A binding site made largely of loops poses a mixed chemical problem. Its backbone amides and carbonyls offer hydrogen bonds, its aromatic rings offer nonpolar surface, and its charged side chains give up water only at a cost. The target here, a cell wall hydrolase from Paracoccus, presents all of these to a 75-residue minibinder. Nothing described here is measured: every structure and every outcome is a prediction.

Target sequence: MLALTRKLAAIAVSVSLALPLAAQADPAKGPETAVQTRYGGADSLRCLTEALYFEARGEGRSGQRAVAEVILNRVDSRAFPNSVCGVVNQRGQFTYNKGRRMSNAAAAARARQIAADALAGAPRALTSGATYFHTTSVRPGWSKRFTRTTRIGSHVFYRQGRRVATN

Starting binder sequence: MDEFRALVAAMSDDELDRAFEAFLKRINARRQSVRAASRGGRIPAGTTLQLPYVMDSREFDLYMAFNAETLRRRR

Predicted complex (target, then binder):
């Protein structure tokens, strides 16, 4: 009969342990839930909002989305801090005065909405994985060694690494 | 660039913090000079001028070494 046949079925159960740990992301609640599970909730929204406000409030929505992409691409990269606030507060980066009021309420609200959308997982379709950018008004020496990916508004965007030198 | 990574890696925590701060202060002074010299519209009013924007290639390599070592020590 027997019990020996059932031992083989028990082995098949072990395969179900391969379920991904992140499968519980059911959420239905939209952007705010995703912000809490991936990027640490309200602190991430505040830090990203401030960065978009002070760095890109004059760039229109596409320019602000592009800067948000750079910040999140950095969070996902081992070359940078692994939190939004860590990236925004990295020494020598985003050098606006931290704690300064965002005195233009309409611009602050726009920055907050774009930040919330980005943290909730809006597609990063604008910058092709850029992790650096500069204003078109300057030509930093480091940009010659990076891969230029796009220009949006008054910003030029770059991915680290030299353009592929195929031989 | 490898020269800067070795130099920075040999610093104590206090030496690293002071050297990085002194470096960023020098770059910030240049940023202010560049902003002042841009009257007449080469850099539009209201344009945010970030510190990496005014670094030359060697300064950027040193900046990258400071950042990389700071991040490595915090892991």

The binder meets the target with its second helix, its third helix and the long loop between them. Substitutions are always in the binder. Each design is built on and compared with the parent, meaning the best design up to that point.

We begin with R31G, in the second helix, where the arginine only grazes target T95. If R31G is introduced, the predicted verdict for binding is impairment. Glycine makes no lasting contact, and binder L24 loses target G92, although the binder's loop gains contacts with target E55, T95 and Y96. Since glycine favors helices much less than arginine does, the cost may lie in a less stable helix. The starting design remains the parent.

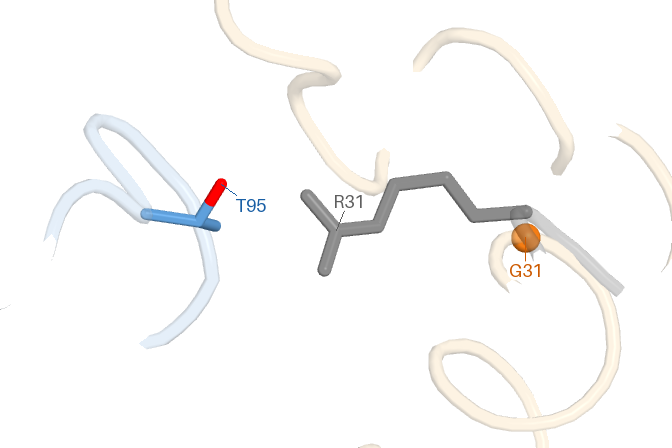
R31G beside target T95, with the old side chain in gray, the new one in orange and target residues in blue, as in all the close-ups. The close-ups each come from a single predicted structure, whose polar contacts are dashed; a bond that most other predictions lack is treated as absent in the text.

L24E, on the same helix, replaces a leucine that rests against target R91 and G92. Where L24E is made, the binder's predicted affinity is preserved. The glutamate gives up G92 but stays against R91 and forms a salt bridge with it, while the binder's loop trades some contacts for others. The new charge pair may simply repay the lost nonpolar contact. The parent keeps its leucine.

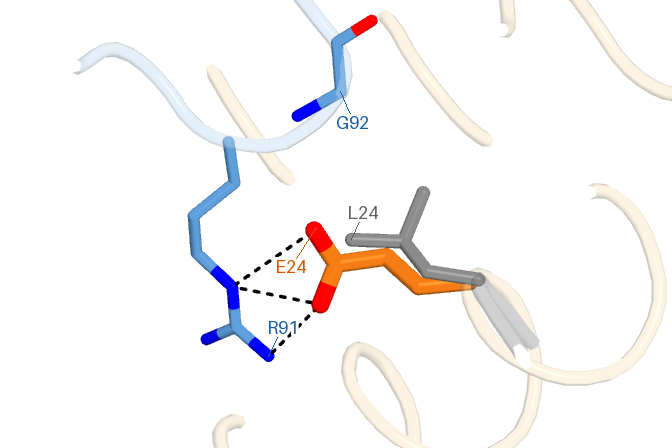
L24E with target R91 and G92.

L24M/M55I changes that leucine again, together with a loop methionine that skims target G141. The pair, applied to this binder, yields a much looser predicted binder of the target. Both new residues touch what the old ones did, but binder T47 leaves target T135, and binder T48 and Q50 lose hydrogen bonds to the target's F54 backbone and E55. A disturbed loop may be responsible, though neither substitution can be singled out. Both are dropped.

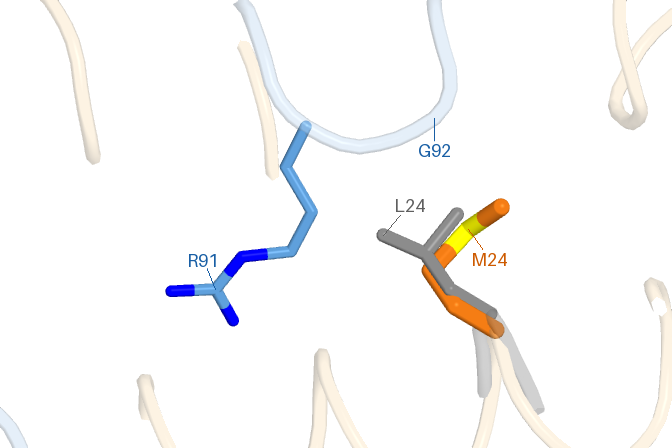
L24M with target R91 and G92, the old binder laid onto the new pose.

In R42L/L71M, the loop arginine has been hydrogen bonding to the backbone of target S137, and the third-helix leucine lying against target F80 and P81. Predicted affinity after R42L/L71M stands below that of the parent. L42 only brushes S137, M71 lies against target A79 and F80, and binder R75 loses its bond to the backbone of target R78. Losing backbone hydrogen bonds at two separate edges of the site plausibly explains the decline. Neither substitution is kept.

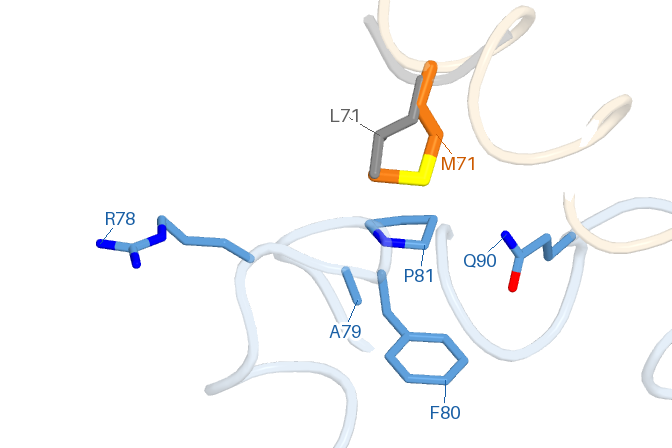
L71M with target R78, A79, F80, P81 and Q90.

F60H/R75D alters a third-helix phenylalanine nestled among target Y132, W142 and F146, and the terminal arginine that bonds to the target's R78 backbone. If the pair is introduced, the predicted verdict is severe impairment. The variant cannot be placed reliably on the target, so its contacts are unknown. Polar histidine probably suits an aromatic cluster poorly, and aspartate cannot donate arginine's hydrogen bond, but either or both could be responsible. The parent is unchanged.

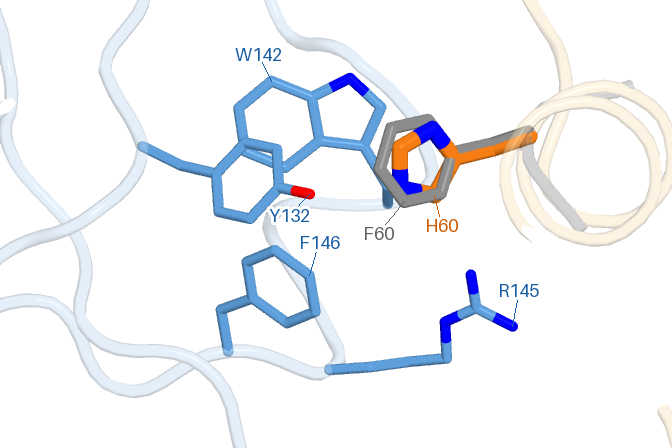
F60H with target Y132, W142, R145 and F146, the variant laid onto the earlier design's pose.

Y63S, also in the third helix, replaces a tyrosine that covers target G92 and hydrogen bonds to target Q93 and the R91 backbone. Where Y63S is made, predicted affinity climbs. Serine hardly reaches Q93, but binder P52 now settles against that residue, and binder N67 bonds to the R91 backbone. It seems that the tyrosine's polar contacts are replaceable, and that neighbors may serve this target loop better. This design becomes the parent.

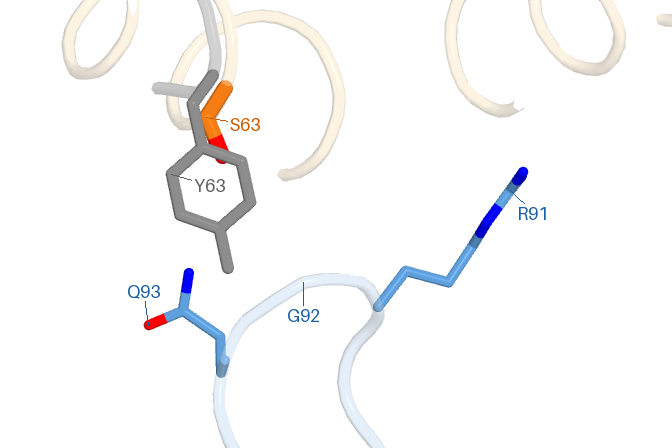
Y63S with target R91, G92 and Q93.

S12T falls in the loop before the second helix, where serine has no persistent contact with the target. S12T, applied to this binder, yields a predicted affinity equivalent to the parent's. Threonine also stays clear of the target, and an extra methyl group away from the interface presumably has little to act on. Serine stays.

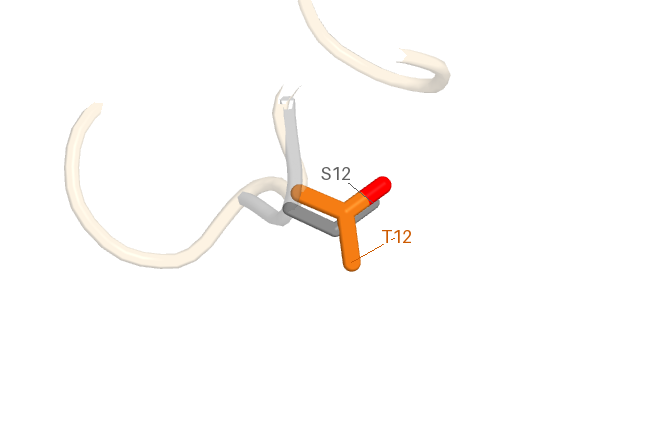
S12T, with no target residue close enough to be drawn.

Y53R replaces a tyrosine in the long loop that lies against target H134, T135 and V138. Predicted affinity after Y53R stands far below that of the parent. The arginine finds no stable partner and the binder moves on the target, with binder L24, I43 and Q50 losing contact with target G92, S137 and F94, respectively. A long, positively charged side chain appears ill suited to this spot. The substitution is discarded.

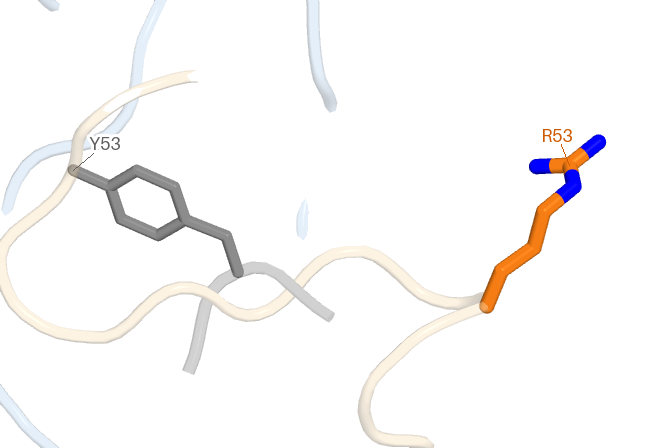
Y53R, with the old binder laid onto the new pose and no target residue close enough to be drawn.

S63F puts a ring where the parent's serine just reaches target Q93. If S63F is introduced, the predicted verdict is no change. Phenylalanine covers target G92 and Q93, binder P52 loses Q93, and the backbone of binder D17 gains a bond to target R91. Because this ring is tolerated, bulk alone is unlikely to explain why tyrosine fares worse than serine; the demands of its hydroxyl are a more plausible cause. The parent retains serine.

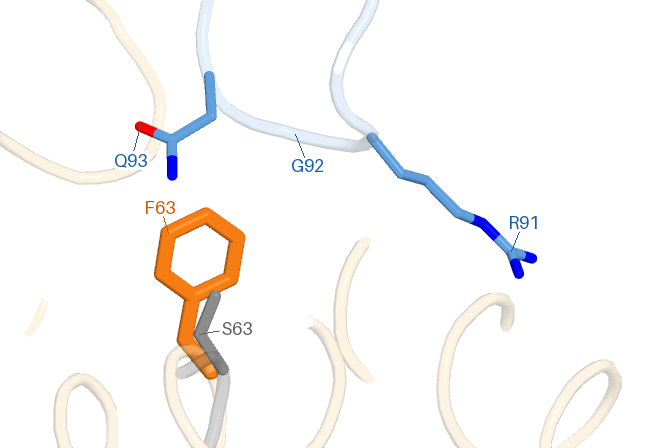
S63F with target R91, G92 and Q93.

Q50N/Y53D changes two residues of the long loop. The glutamine hydrogen bonds to target E55 and touches target F94 and T95, while the tyrosine lies on target H134, T135 and V138. Where Q50N/Y53D is made, predicted affinity climbs. N50 keeps the E55 bond and bonds to both the side chain and backbone of T95. D53 remains against H134 and V138, and binder S57 gains a bond to the backbone of target W142.

Shorter polar side chains may let the loop seat more closely, although the credit cannot be divided between them. Position 53 evidently needs no ring, and the contrast with arginine suggests that length or the sign of the charge matters. Both substitutions pass into the new parent.

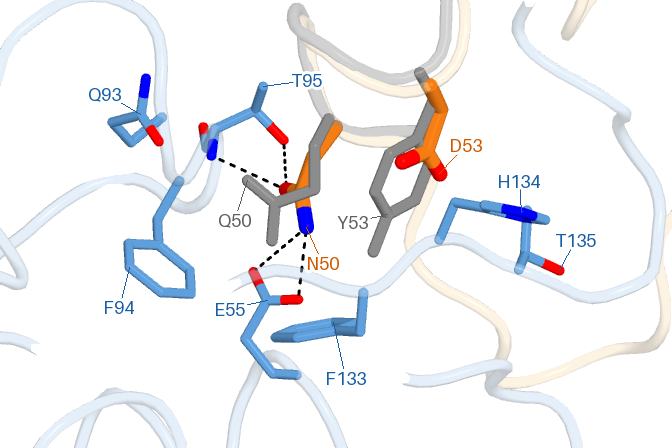
Q50N/Y53D with target E55, F94, T95, H134 and T135 among the residues drawn.

L51F/N67L replaces a loop leucine touching target G92 and T95, and a third-helix asparagine that touches target Q90 and bonds to the R91 backbone. The pair, applied to this binder, is predicted to bind as well as the parent. F51 adds contact with target Q93, including a bond between backbones, and the loop makes further contacts with target F94, G141 and W142. L67 keeps Q90 but loses the hydrogen bond, and binder S57 loses its bond to W142. Gains and losses may cancel, and the pair is not adopted.

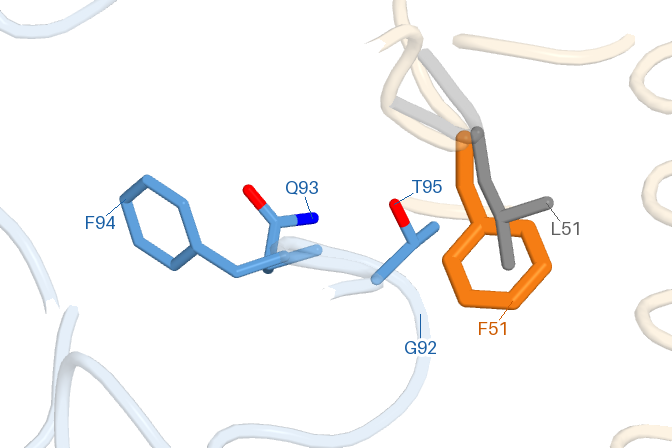
L51F with target G92, Q93, F94 and T95.

S63F now comes up on the parent carrying Q50N/Y53D, where serine still has only a light touch on target Q93. Predicted affinity after S63F stands level with that of the parent. Again the ring covers target G92 and Q93 while binder P52 loses Q93, which suggests that one contact substitutes for the other. Serine is retained.

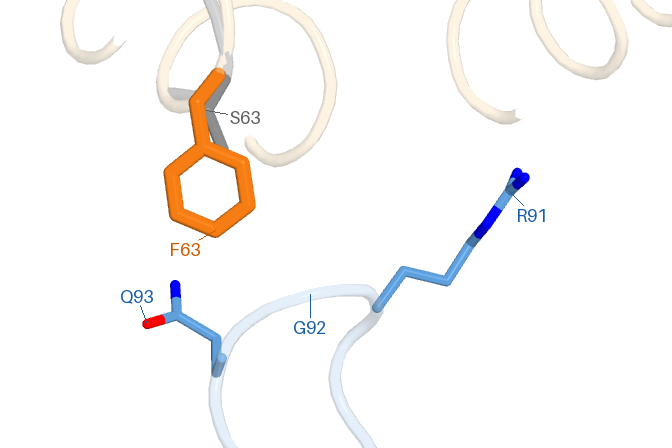
S63F in the Q50N/Y53D background, with target R91, G92 and Q93.

P44G exchanges a rigid loop proline, in marginal contact with target S137, for the most flexible residue. If P44G is introduced, the predicted verdict is no change. Glycine has no regular contact with the target, so neither the proline's touch nor its stiffness seems to count for much. The parent stays as it is.

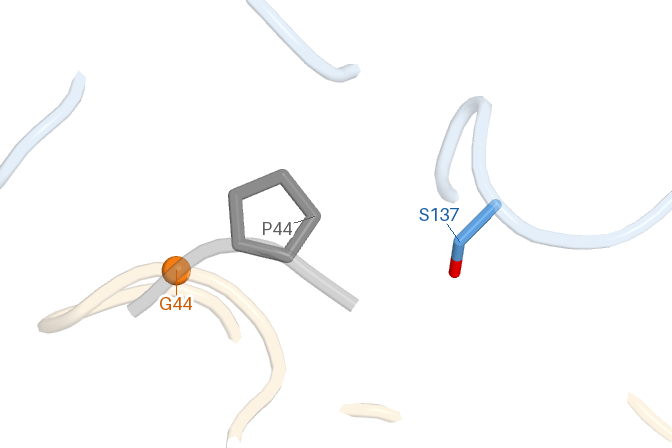
P44G with target S137.

D61E lengthens a third-helix aspartate that forms a salt bridge with target R145. Where D61E is made, predicted affinity is preserved. Glutamate makes the same bridge, although binder S57 loses its bond to the target's W142 backbone. The flexible arginine can probably meet a carboxylate at either length. Aspartate is kept.

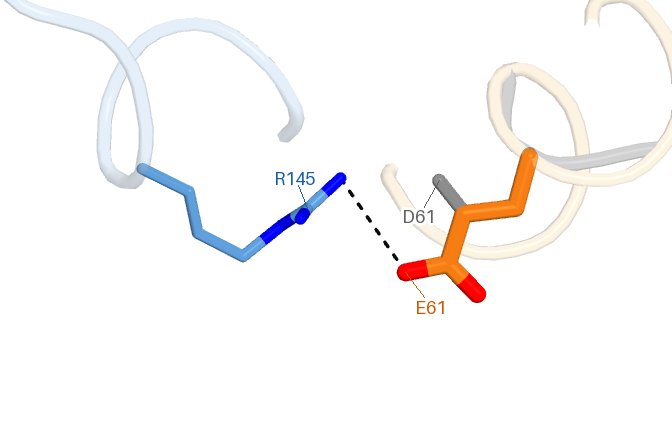
D61E with target R145.

D17N removes the charge from a second-helix aspartate that is salt-bridged to target R91. Applied to this binder, it yields a design computed to be equivalent to the parent. Asparagine accepts a hydrogen bond from R91, so a neutral polar partner appears sufficient, perhaps because water weakens charge pairs at a protein surface. The parent is unchanged.

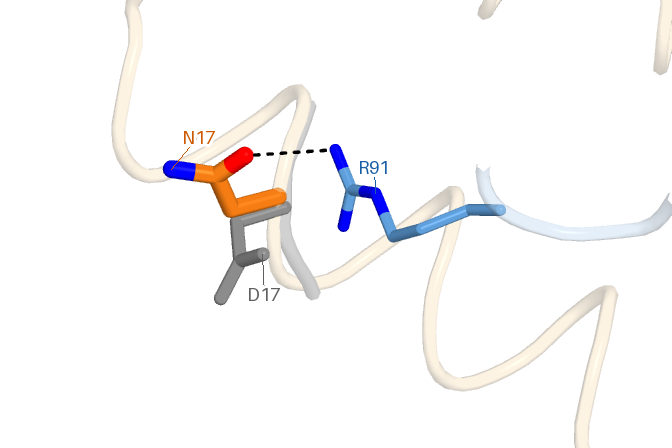
D17N with target R91.

T47V swaps a hydroxyl for a methyl group on a loop threonine that lightly touches target T135 and S154. Predicted affinity after T47V stands above that of the parent. Valine sits against target E59 and H155, binder G46 pairs its backbone with that of target R57, and binder T48 reaches target T95, while binder N50 loses one bond to T95. Threonine and valine are similar in shape, so the likely gain is a nonpolar group that settles here without the cost of stripping water from a hydroxyl. This design becomes the parent.

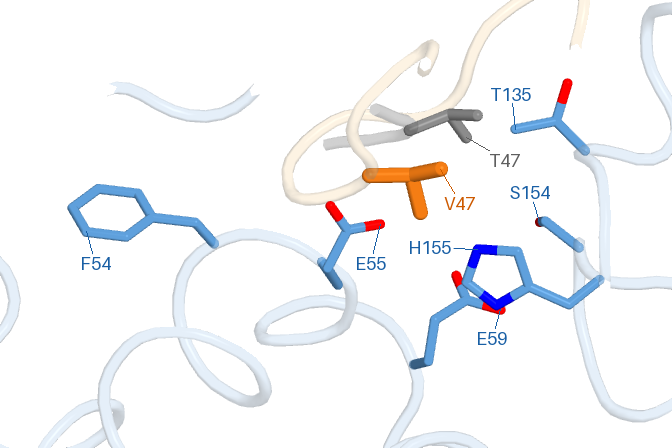
T47V with target F54, E55, E59, T135, S154 and H155.

P52L/D56F changes a loop proline that touches target G92 and Q93 and bonds through its backbone to target W142, along with a loop aspartate at the fringe of target G141 and W142. If the pair is introduced, the predicted verdict is no change. L52 keeps Q93 and the W142 bond and trades G92 for target Y132, while F56 finds no lasting partner. Binder G46 gains a backbone bond to target G58, and binder D53 loses one to target T135. The added nonpolar bulk seems to buy nothing overall, and neither substitution is kept.

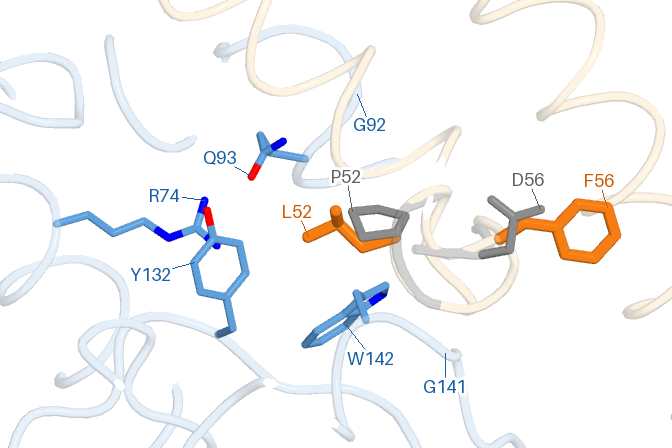
P52L/D56F with target G92, Q93, Y132, G141 and W142 among the residues drawn.

V47I adds a carbon to the loop valine that sits against target E59 and H155. Where V47I is made, predicted affinity is preserved. Isoleucine touches the same residues, and binder G46 gains a backbone bond to target G58. Nonpolar character appears to matter more here than exact size. Valine stays.

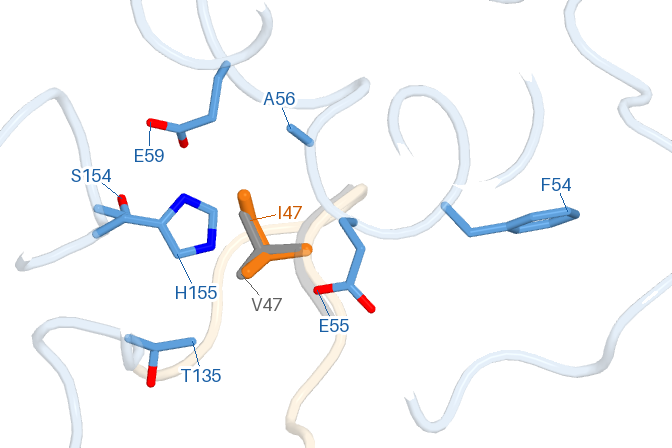
V47I with target F54, E55, E59 and H155 among the residues drawn.

The best design overall carries T47V/Q50N/Y53D/Y63S. Its interface is modelled with confidence, and it is predicted to bind far better than the starting design.

Final binder sequence: MDEFRALVAAMSDDELDRAFEAFLKRINARRQSVRAASRGGRIPAGVTLNLPDVMDSREFDLSMAFNAETLRRRR

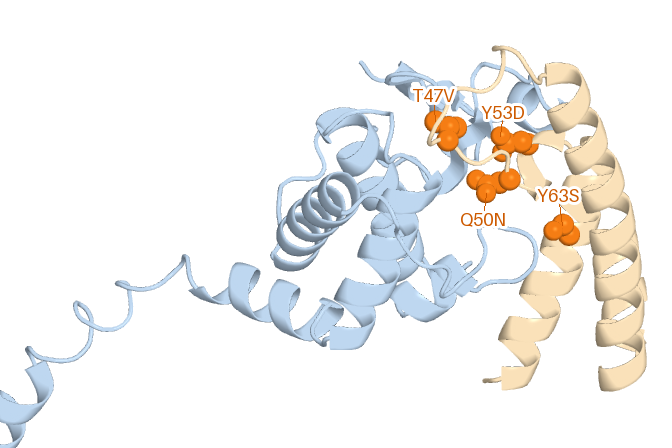
The final complex, with the target in pale blue, the binder in pale orange and the side chains that differ from the start as orange spheres.

The predictions favor, above all, a closely seated binder loop. They support valine or isoleucine at 47, against target E59 and H155, and asparagine at 50 together with aspartate at 53. In the final model N50 bonds to target E55 and T95, and D53 bonds to target T135 while touching H134 and V138. Backbone hydrogen bonds from binder G46, L51 and P52 to target R57, T95 and W142 help hold the loop.

On the helices, the predictions favor keeping F60 in the target's cluster of Y132, W142 and F146, though it is never changed alone. Either acid at 61 serves target R145, and serine or phenylalanine at 63 suits the target's R91 to Q93 loop. Target R91 is met by binder F20, by aspartate or asparagine at 17, and by leucine or glutamate at 24.

The predictions argue against arginine at 53 most strongly among single substitutions, and also against glycine at 31, tyrosine at 63 and threonine at 47. F60H/R75D, L24M/M55I and R42L/L71M are best avoided as pairs, since their individual effects are unresolved. Overall, the modelled site rewards side chains whose polarity fits their surroundings more than it rewards added bulk.